Side-chain replacements in a minibinder against a BON domain

The target was a BON domain-containing protein from the Terrabacteria group.

Target sequence: MSDQHVLPEEQGQPDLYEIRIKGHLNDRWTPWFEGLTIILEDDGNTLLTGPVVDQAALHGLLKKVRDLGVPLISLIRVTPSTTKETTNHETP

Starting binder sequence: SSSSSSEALVEKILTAILKLAFAFDNGKLSKEEVKKKIKEIEKKIDDAKELPKEIKKFLKDLLDAIKKAVDNGEDAFEAFMKVFSKFFGN

Predicted complex (target, then binder):
Amino acid sequence: MSDQHVLPEEQGQPDLYEIRIKGHLNDRWTPWFEGLTIILEDDGNTLLTGPVVDQAALHGLLKKVRDLGVPLISLIRVTPSTTKETTNHETP
Amino acid sequence: SSSSSSEALVEKILTAILKLAFAFDNGKLSKEEVKKKIKEIEKKIDDAKELPKEIKKFLKDLLDAIKKAVDNGEDAFEAFMKVFSKFFGN
Repeated sequence: MSDQHVLPEEQGQPDLYEIRIKGHLNDRWTPWFEGLTIILEDDGNTLLTGPVVDQAALHGLLKKVRDLGVPLISLIRVTPSTTKETTNHETP
Repeated sequence: SSSSSSEALVEKILTAILKLAFAFDNGKLSKEEVKKKIKEIEKKIDDAKELPKEIKKFLKDLLDAIKKAVDNGEDAFEAFMKVFSKFFGN
């Protein structure tokens, strides 16, 4: 059977996500996005950022974003810095 | 090097696909408008020489899932997530 020379579960840091939506959210939405930082940007957008521990958490988060009914501006996955700093290839 | 440019392009295309699913589910775009945008995104994927074949297939599988959901009047976000989670988990 396939043996895993996969990374040990010690890697266990969740991916960080940055989700940007149009408009400034009211503070009442903070409980909807508990665990994330909400930043009201000067350009009139809202940035939701923070760790998302697994695919079920990501699904629930994106469903909430859809249910807001406002336009999505961007979705970015940020690899945690404690994973190899050059997660991209280092090819010359 | 092209690695950071490539990641930015993937994120841009992925965002465009997710926006499309949200727009359909929220009643902002009709079935026909979604299909037109799918064709536009498919062309961007095909033209993206820096993307690996596996990434292009993943992005196209997302679009295909949305196209099928739209044709059937089904939840486009759920169709998107089914493909997205399979790639992420596998």

All structures and binding outcomes here are computed predictions, with no measured affinities behind them.

1. The complex between the target and the E11N, K19F, F22L variant was predicted to bind far less tightly than the incumbent, the starting design. Binder Glu11 had rested against target Ile76, Lys19 against Leu72, and Phe22 against Val65, Arg66 and Leu72. The variant found no reliable pose. Losing the broad ring at position 22 may have mattered, but the three replacements could not be separated.

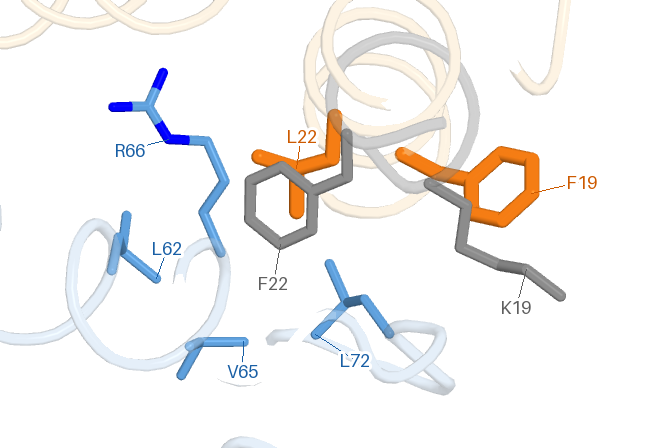
F22L and K19F near target Leu62, Val65, Arg66 and Leu72, with old side chains gray, new ones orange and target residues blue. The close-ups each come from a single predicted structure, whose polar contacts are dashed; the text follows the consensus of the predictions, so the two can differ.

2. With L18R, F22L and F88Y, the predicted interface was far worse than the incumbent's. Binder Leu18 had lain against target Leu62 and Leu72, next to the patch covered by Phe22, while Phe88 met target Arg77. No dependable pose emerged. A charged arginine facing two leucines was a plausible liability, as was the loss of the Phe22 ring.

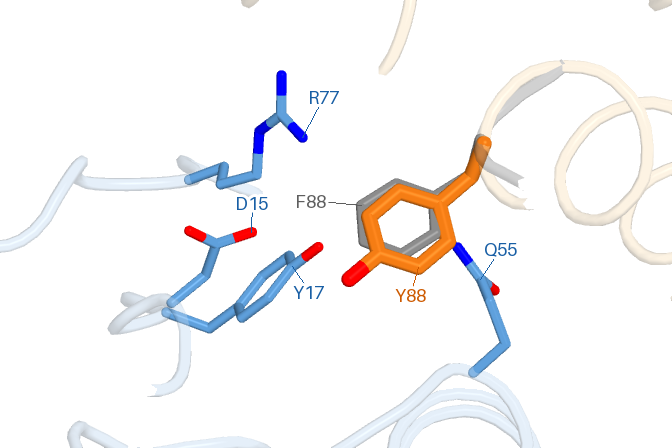
F88Y, overlaid on the earlier pose, with target Tyr17, Gln55 and Arg77.

3. Probably, E11D, T15I and M81I left the binder holding the target far less tightly. In the first helix, binder Glu11 had touched target Ile76, and Thr15 had packed against Leu72 and Ser74 while hydrogen-bonding to the Leu75 backbone. Met81, in the fourth helix, had met target His59. The new complex could not be placed with confidence. Isoleucine lacks the hydroxyl with which threonine can bond to a strand edge, one possible cost.

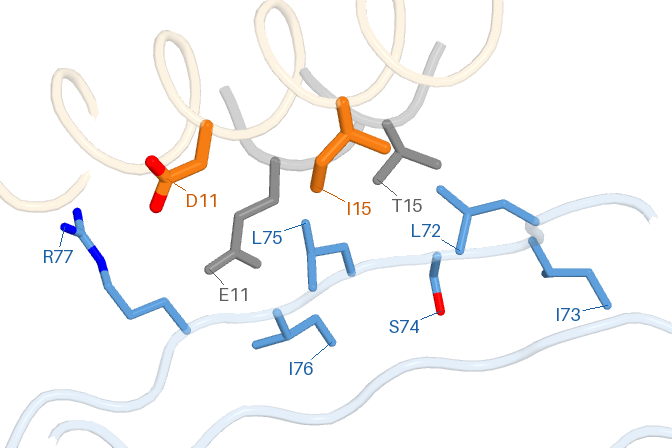
T15I and E11D beside target Leu72 through Arg77.

4. F22Y, D75N and M81G were worth examining because they greatly impaired predicted binding. The binder's loop residue Asp75 had formed a salt bridge with target Arg66, which neutral asparagine cannot do. Tyrosine added a hydroxyl where Phe22 met Val65 and Leu72 of the target, and glycine removed the side chain facing its His59. Any of these could have contributed, and no trustworthy pose remained to distinguish them.

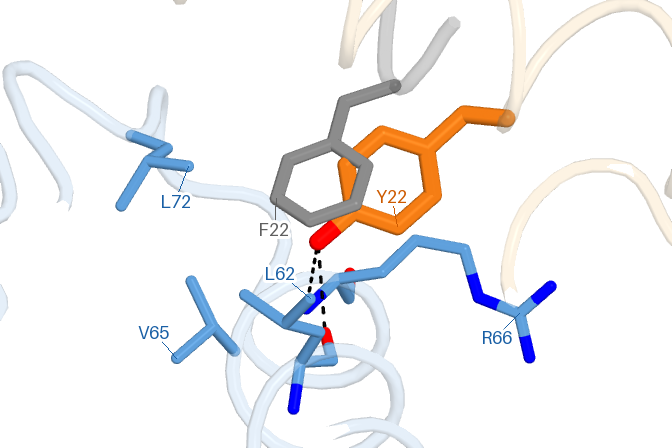
F22Y with target Leu62, Val65, Arg66 and Leu72.

5. The replacements were S6V, E11M and F88Y, and the predicted hold on the target was tighter. Whereas binder Glu11 had reached only target Ile76, Met11 lay along Leu75, Ile76 and Arg77, suggesting that a long, flexible, nonpolar side chain suited this strand. Tyr88 kept the contact with Arg77, which also gained a salt bridge from binder Glu7. Position 6 made no steady contact before or after. All three replacements passed into the new incumbent.

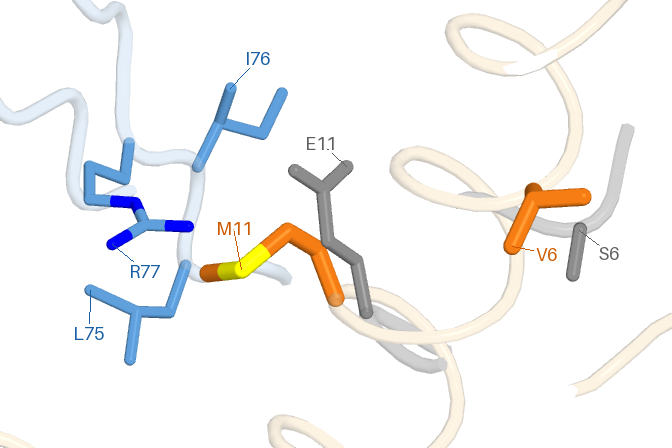
E11M and S6V with target Leu75, Ile76 and Arg77.

6. The N26R, L62Q variant was predicted to bind more tightly than the incumbent. Binder Asn26 had hydrogen-bonded to the backbone of target Arg66. Arg26 bonded to the backbones of Val65, Arg66 and Val70 and packed against Arg66 and Gly69. Its reach and multiple donors seemed well matched to carbonyls exposed where the target helix turns into a loop. Binder position 62 had no lasting target contact in either form. Elsewhere, binder Ser85 picked up target Gln55, and Phe22 lost Val65. Both replacements were carried forward.

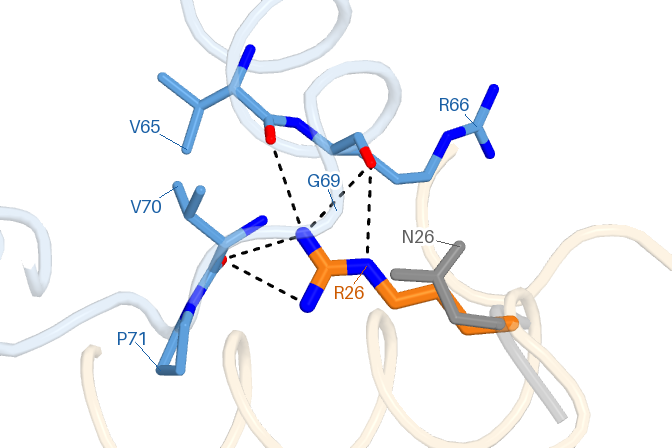
N26R with target Val65, Arg66, Gly69, Val70 and Pro71.

7. For S1A with F22I, the modelled interface was far poorer than the incumbent's. Binder Phe22 had spanned target Arg66 and Leu72, but Ile22 kept only Arg66, and the pose shifted. Ser1 had merely grazed target Glu85, and Ala1 made no steady contact. The likelier cause was therefore at position 22, where a shorter, branched side chain apparently could not cover the same surface as the ring.

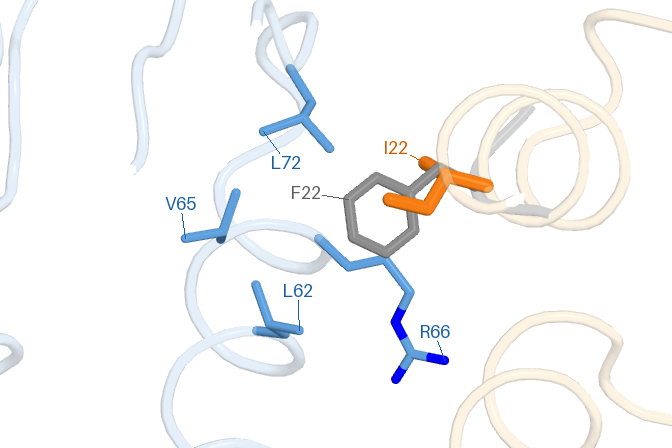
F22I with target Leu62, Val65, Arg66 and Leu72.

8. M11H, F77E and F84E probably left the binder gripping the target far more loosely. Binder His11 retained only Ile76 of the three strand residues that Met11 had covered. Phe77 had stretched across target His59, Leu62, Lys63 and Arg66, whereas Glu77 bonded to His59 and packed only on Leu62. Glu84 gave up the contacts of Phe84 with target Leu58 and Leu75. Binder Glu7 lost its salt bridge and Glu78 its bond to His59. Added packing by Leu18, Phe22 and Asp25 evidently did not offset putting polar groups against nonpolar surface.

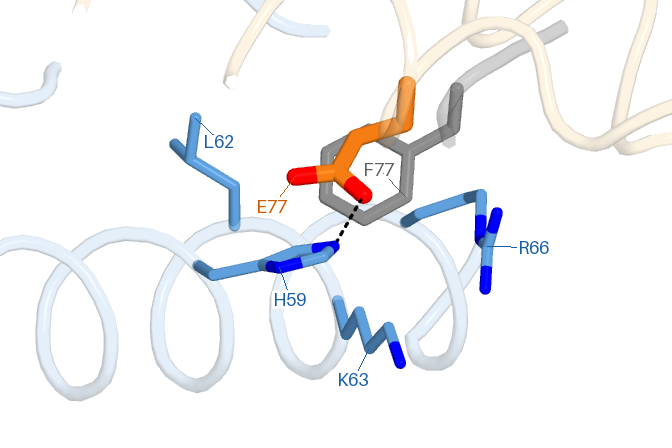
F77E with target His59, Leu62, Lys63 and Arg66.

9. F77V and E78D merited attention because they improved predicted binding. Binder Val77 only brushed the four target residues that Phe77 had covered. Asp78, however, kept the hydrogen bond of Glu78 to target His59, packed against that residue and added a salt bridge to Lys63. Binder Phe80 gained target Leu62, Phe22 regained Val65, and Asp25 packed on Arg66. The smaller pair may have let neighbouring side chains settle closer, though neither replacement was tested alone. This variant became the incumbent.

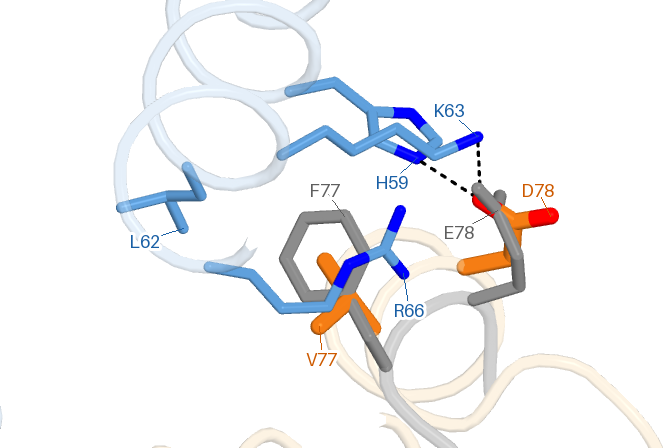
F77V and E78D with target His59, Leu62, Lys63 and Arg66.

10. The replacements were R26W and M81Y, and the computed hold on the target was far looser. Binder Arg26 had supplied hydrogen bonds to the backbone of target Val65, Arg66 and Val70, a network that tryptophan's single donor could hardly reproduce. Met81 by now nestled among target Gln55, Leu58, His59 and Leu62, where a rigid ring may have fitted poorly. No credible pose was obtained.

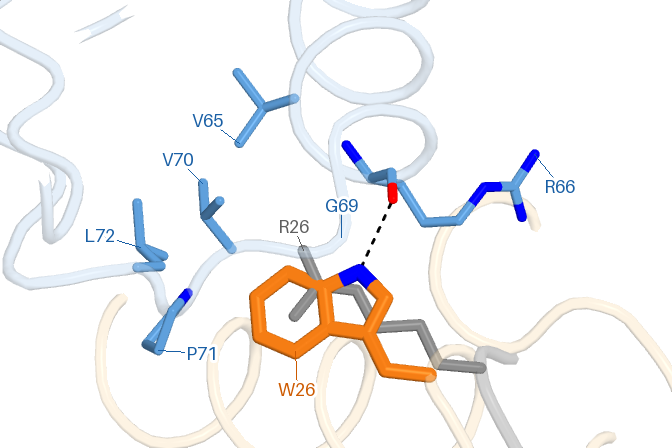
R26W with target Val65, Arg66 and Gly69 through Leu72.

11. The complex with the K19L, M81E variant was expected to be far less tight than the incumbent's. Binder Lys19 had leaned on target Leu72, presumably through its long hydrocarbon stem. Glu81 brought a charge to the site where methionine had touched target Leu58 and Leu62. Burying that charge would be costly, but with the pose unresolved this remained an inference.

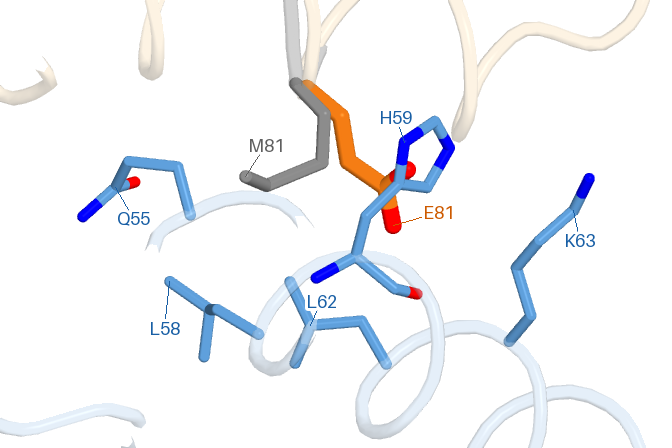
M81E, overlaid on the earlier pose, with target Gln55, Leu58, His59, Leu62 and Lys63.

12. With M81I, F84V and Y88V, the interface was likely far worse than the incumbent's. These positions line one face of the binder's fourth helix: Met81 had lain against the target helix, Phe84 against target Tyr17, Gln55 and Leu58, and Tyr88 against Arg77. The variant had no well-defined pose. Short, β-branched side chains reach less far and favor helices less, so staying hydrophobic was apparently not enough.

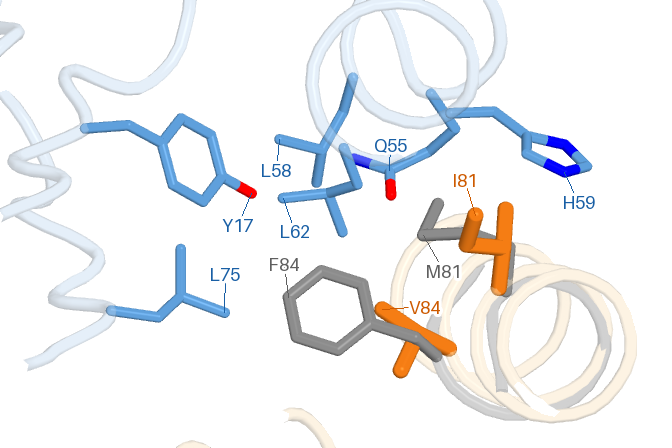
M81I and F84V, overlaid on the earlier pose, with target Tyr17, Gln55, Leu58, His59, Leu62 and Leu75.

13. Probably, M11I, V77I and S85A left the binder attached less tightly. Binder Ile11 touched target Ile76 but lost Leu75 and Arg77, much as histidine had, again suggesting that methionine's reach mattered. Ile77 packed on target Arg66, and Ala85 preserved the contact of Ser85 with Gln55. Binder Leu18 gained target Leu75, but the clearest structural loss lay at position 11.

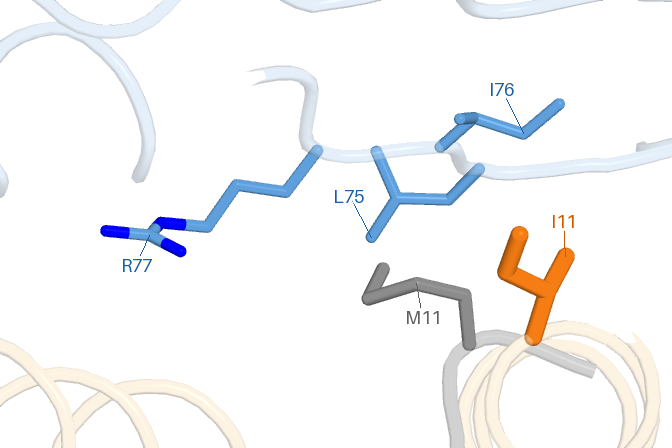
M11I with target Leu75, Ile76 and Arg77.

14. K19L and D75G deserved a look because they greatly weakened predicted binding. Binder Lys19 had contacted target Leu72, and Asp75 had paired with target Arg66. Glycine removed that charge and may have loosened the binder's loop. No reliable pose was found. Both variants lacking Asp75 had fared badly, but so had all those lacking Lys19, leaving the cause open.

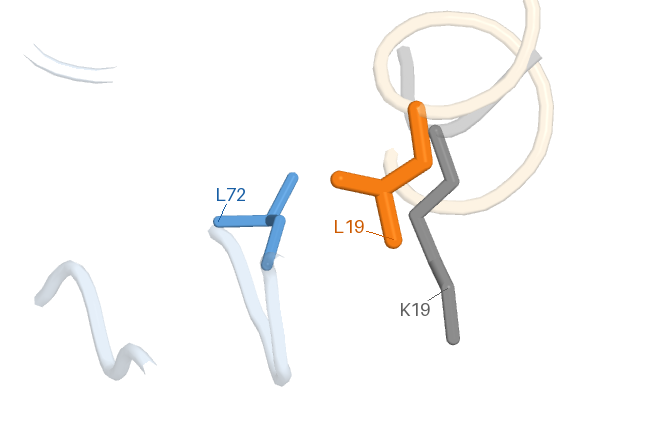
K19L, overlaid on the earlier pose, with target Leu72.

15. The replacements were R26Y and Y88F, and the predicted hold on the target was looser. Binder Tyr26 kept the packing against target Gly69 but none of arginine's backbone hydrogen bonds. Phe88 still met target Arg77, although binder Phe84 lost Tyr17. Together with the tryptophan variant, this suggested that position 26 was better served by hydrogen-bond donors than by aromatic bulk.

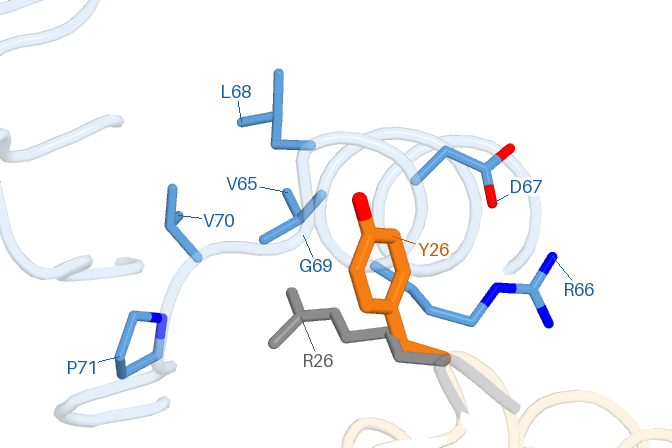
R26Y with target Val65 through Pro71.

16. The M11G, L18I, V77L variant was predicted to bind far less tightly than the incumbent. Binder Gly11 scarcely reached target Leu75 and abandoned Ile76 and Arg77. Ile18 kept Leu72 but exchanged target Leu62 for Leu75. Leu77 packed on target Leu62, Lys63 and Arg66, while binder Phe80 and Met81 both lost Leu62, and Met81 also lost Gln55. The added contact at position 77 may thus have come at its neighbours' expense.

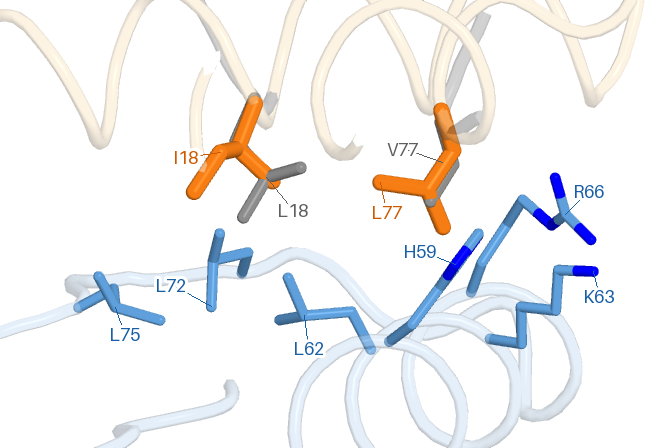
V77L and L18I with target His59, Leu62, Lys63, Arg66, Leu72 and Leu75.

17. For E7V with Y88V, the computed interface was far worse than the incumbent's. Binder Val7 made no steady contact, forfeiting the salt bridge from Glu7 to target Arg77. Val88 still packed on Arg77, as tyrosine had, and added a backbone hydrogen bond. Binder Phe84 lost target Gln55, while Thr15 gained Leu72 and Phe22 gained Leu62. Those gains apparently could not make up for the missing charge pair and aromatic ring.

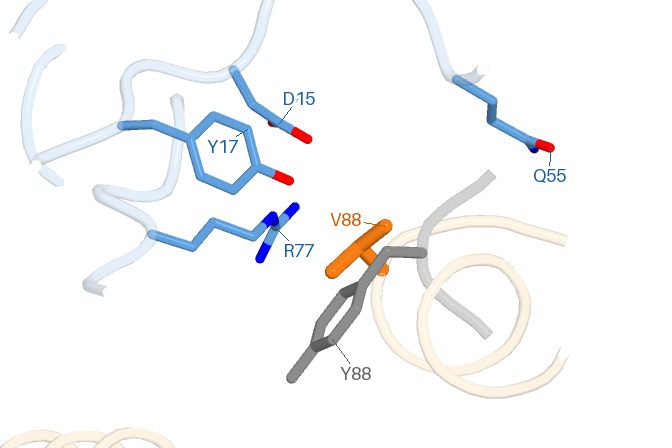
Y88V with target Tyr17, Gln55 and Arg77.

The best design overall was variant 9, which carried S6V, E11M, N26R, L62Q, F77V, E78D and F88Y. It was predicted to bind far better than the start, with a confidently modelled interface.

Final binder sequence: SSSSSVEALVMKILTAILKLAFAFDRGKLSKEEVKKKIKEIEKKIDDAKELPKEIKKFLKDQLDAIKKAVDNGEDAVDAFMKVFSKFYGN

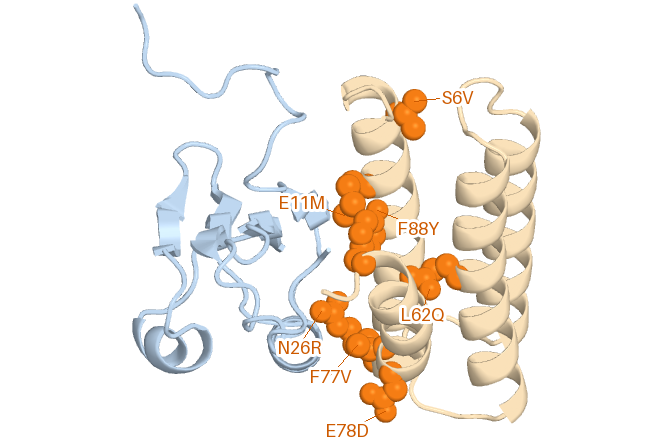
The final complex, with the target pale blue, the binder pale orange and side chains that differ from the start as orange spheres.

Against this target, the predictions favored a nonpolar centre with polar anchors around it, though individual preferences were inferred from combined replacements. In the binder's first helix, they favored long, flexible Met11 along target Leu75 to Arg77, Thr15 bonded to that strand's backbone, and Leu18, the stem of Lys19 and the ring of Phe22 around target Leu72. In the fourth helix, Phe80, Met81 and Phe84 covered the target helix from Gln55 to Leu62, with small Val77 nearby and aromatic Tyr88 against target Arg77.

At the rim, the predictions favored acids facing the target's basic residues: binder Glu7 for Arg77, Asp25 and Asp75 for Arg66, and Asp78 for Lys63 and His59. Binder Arg26 supplied donors to the backbone at the end of the target helix. The features to avoid were new charges at binder positions 18, 81 and 84, shorter side chains at 11, aromatic rings at 26, valine at 88, replacement of Phe22 or Met81, and removal of the acids at 7 and 75.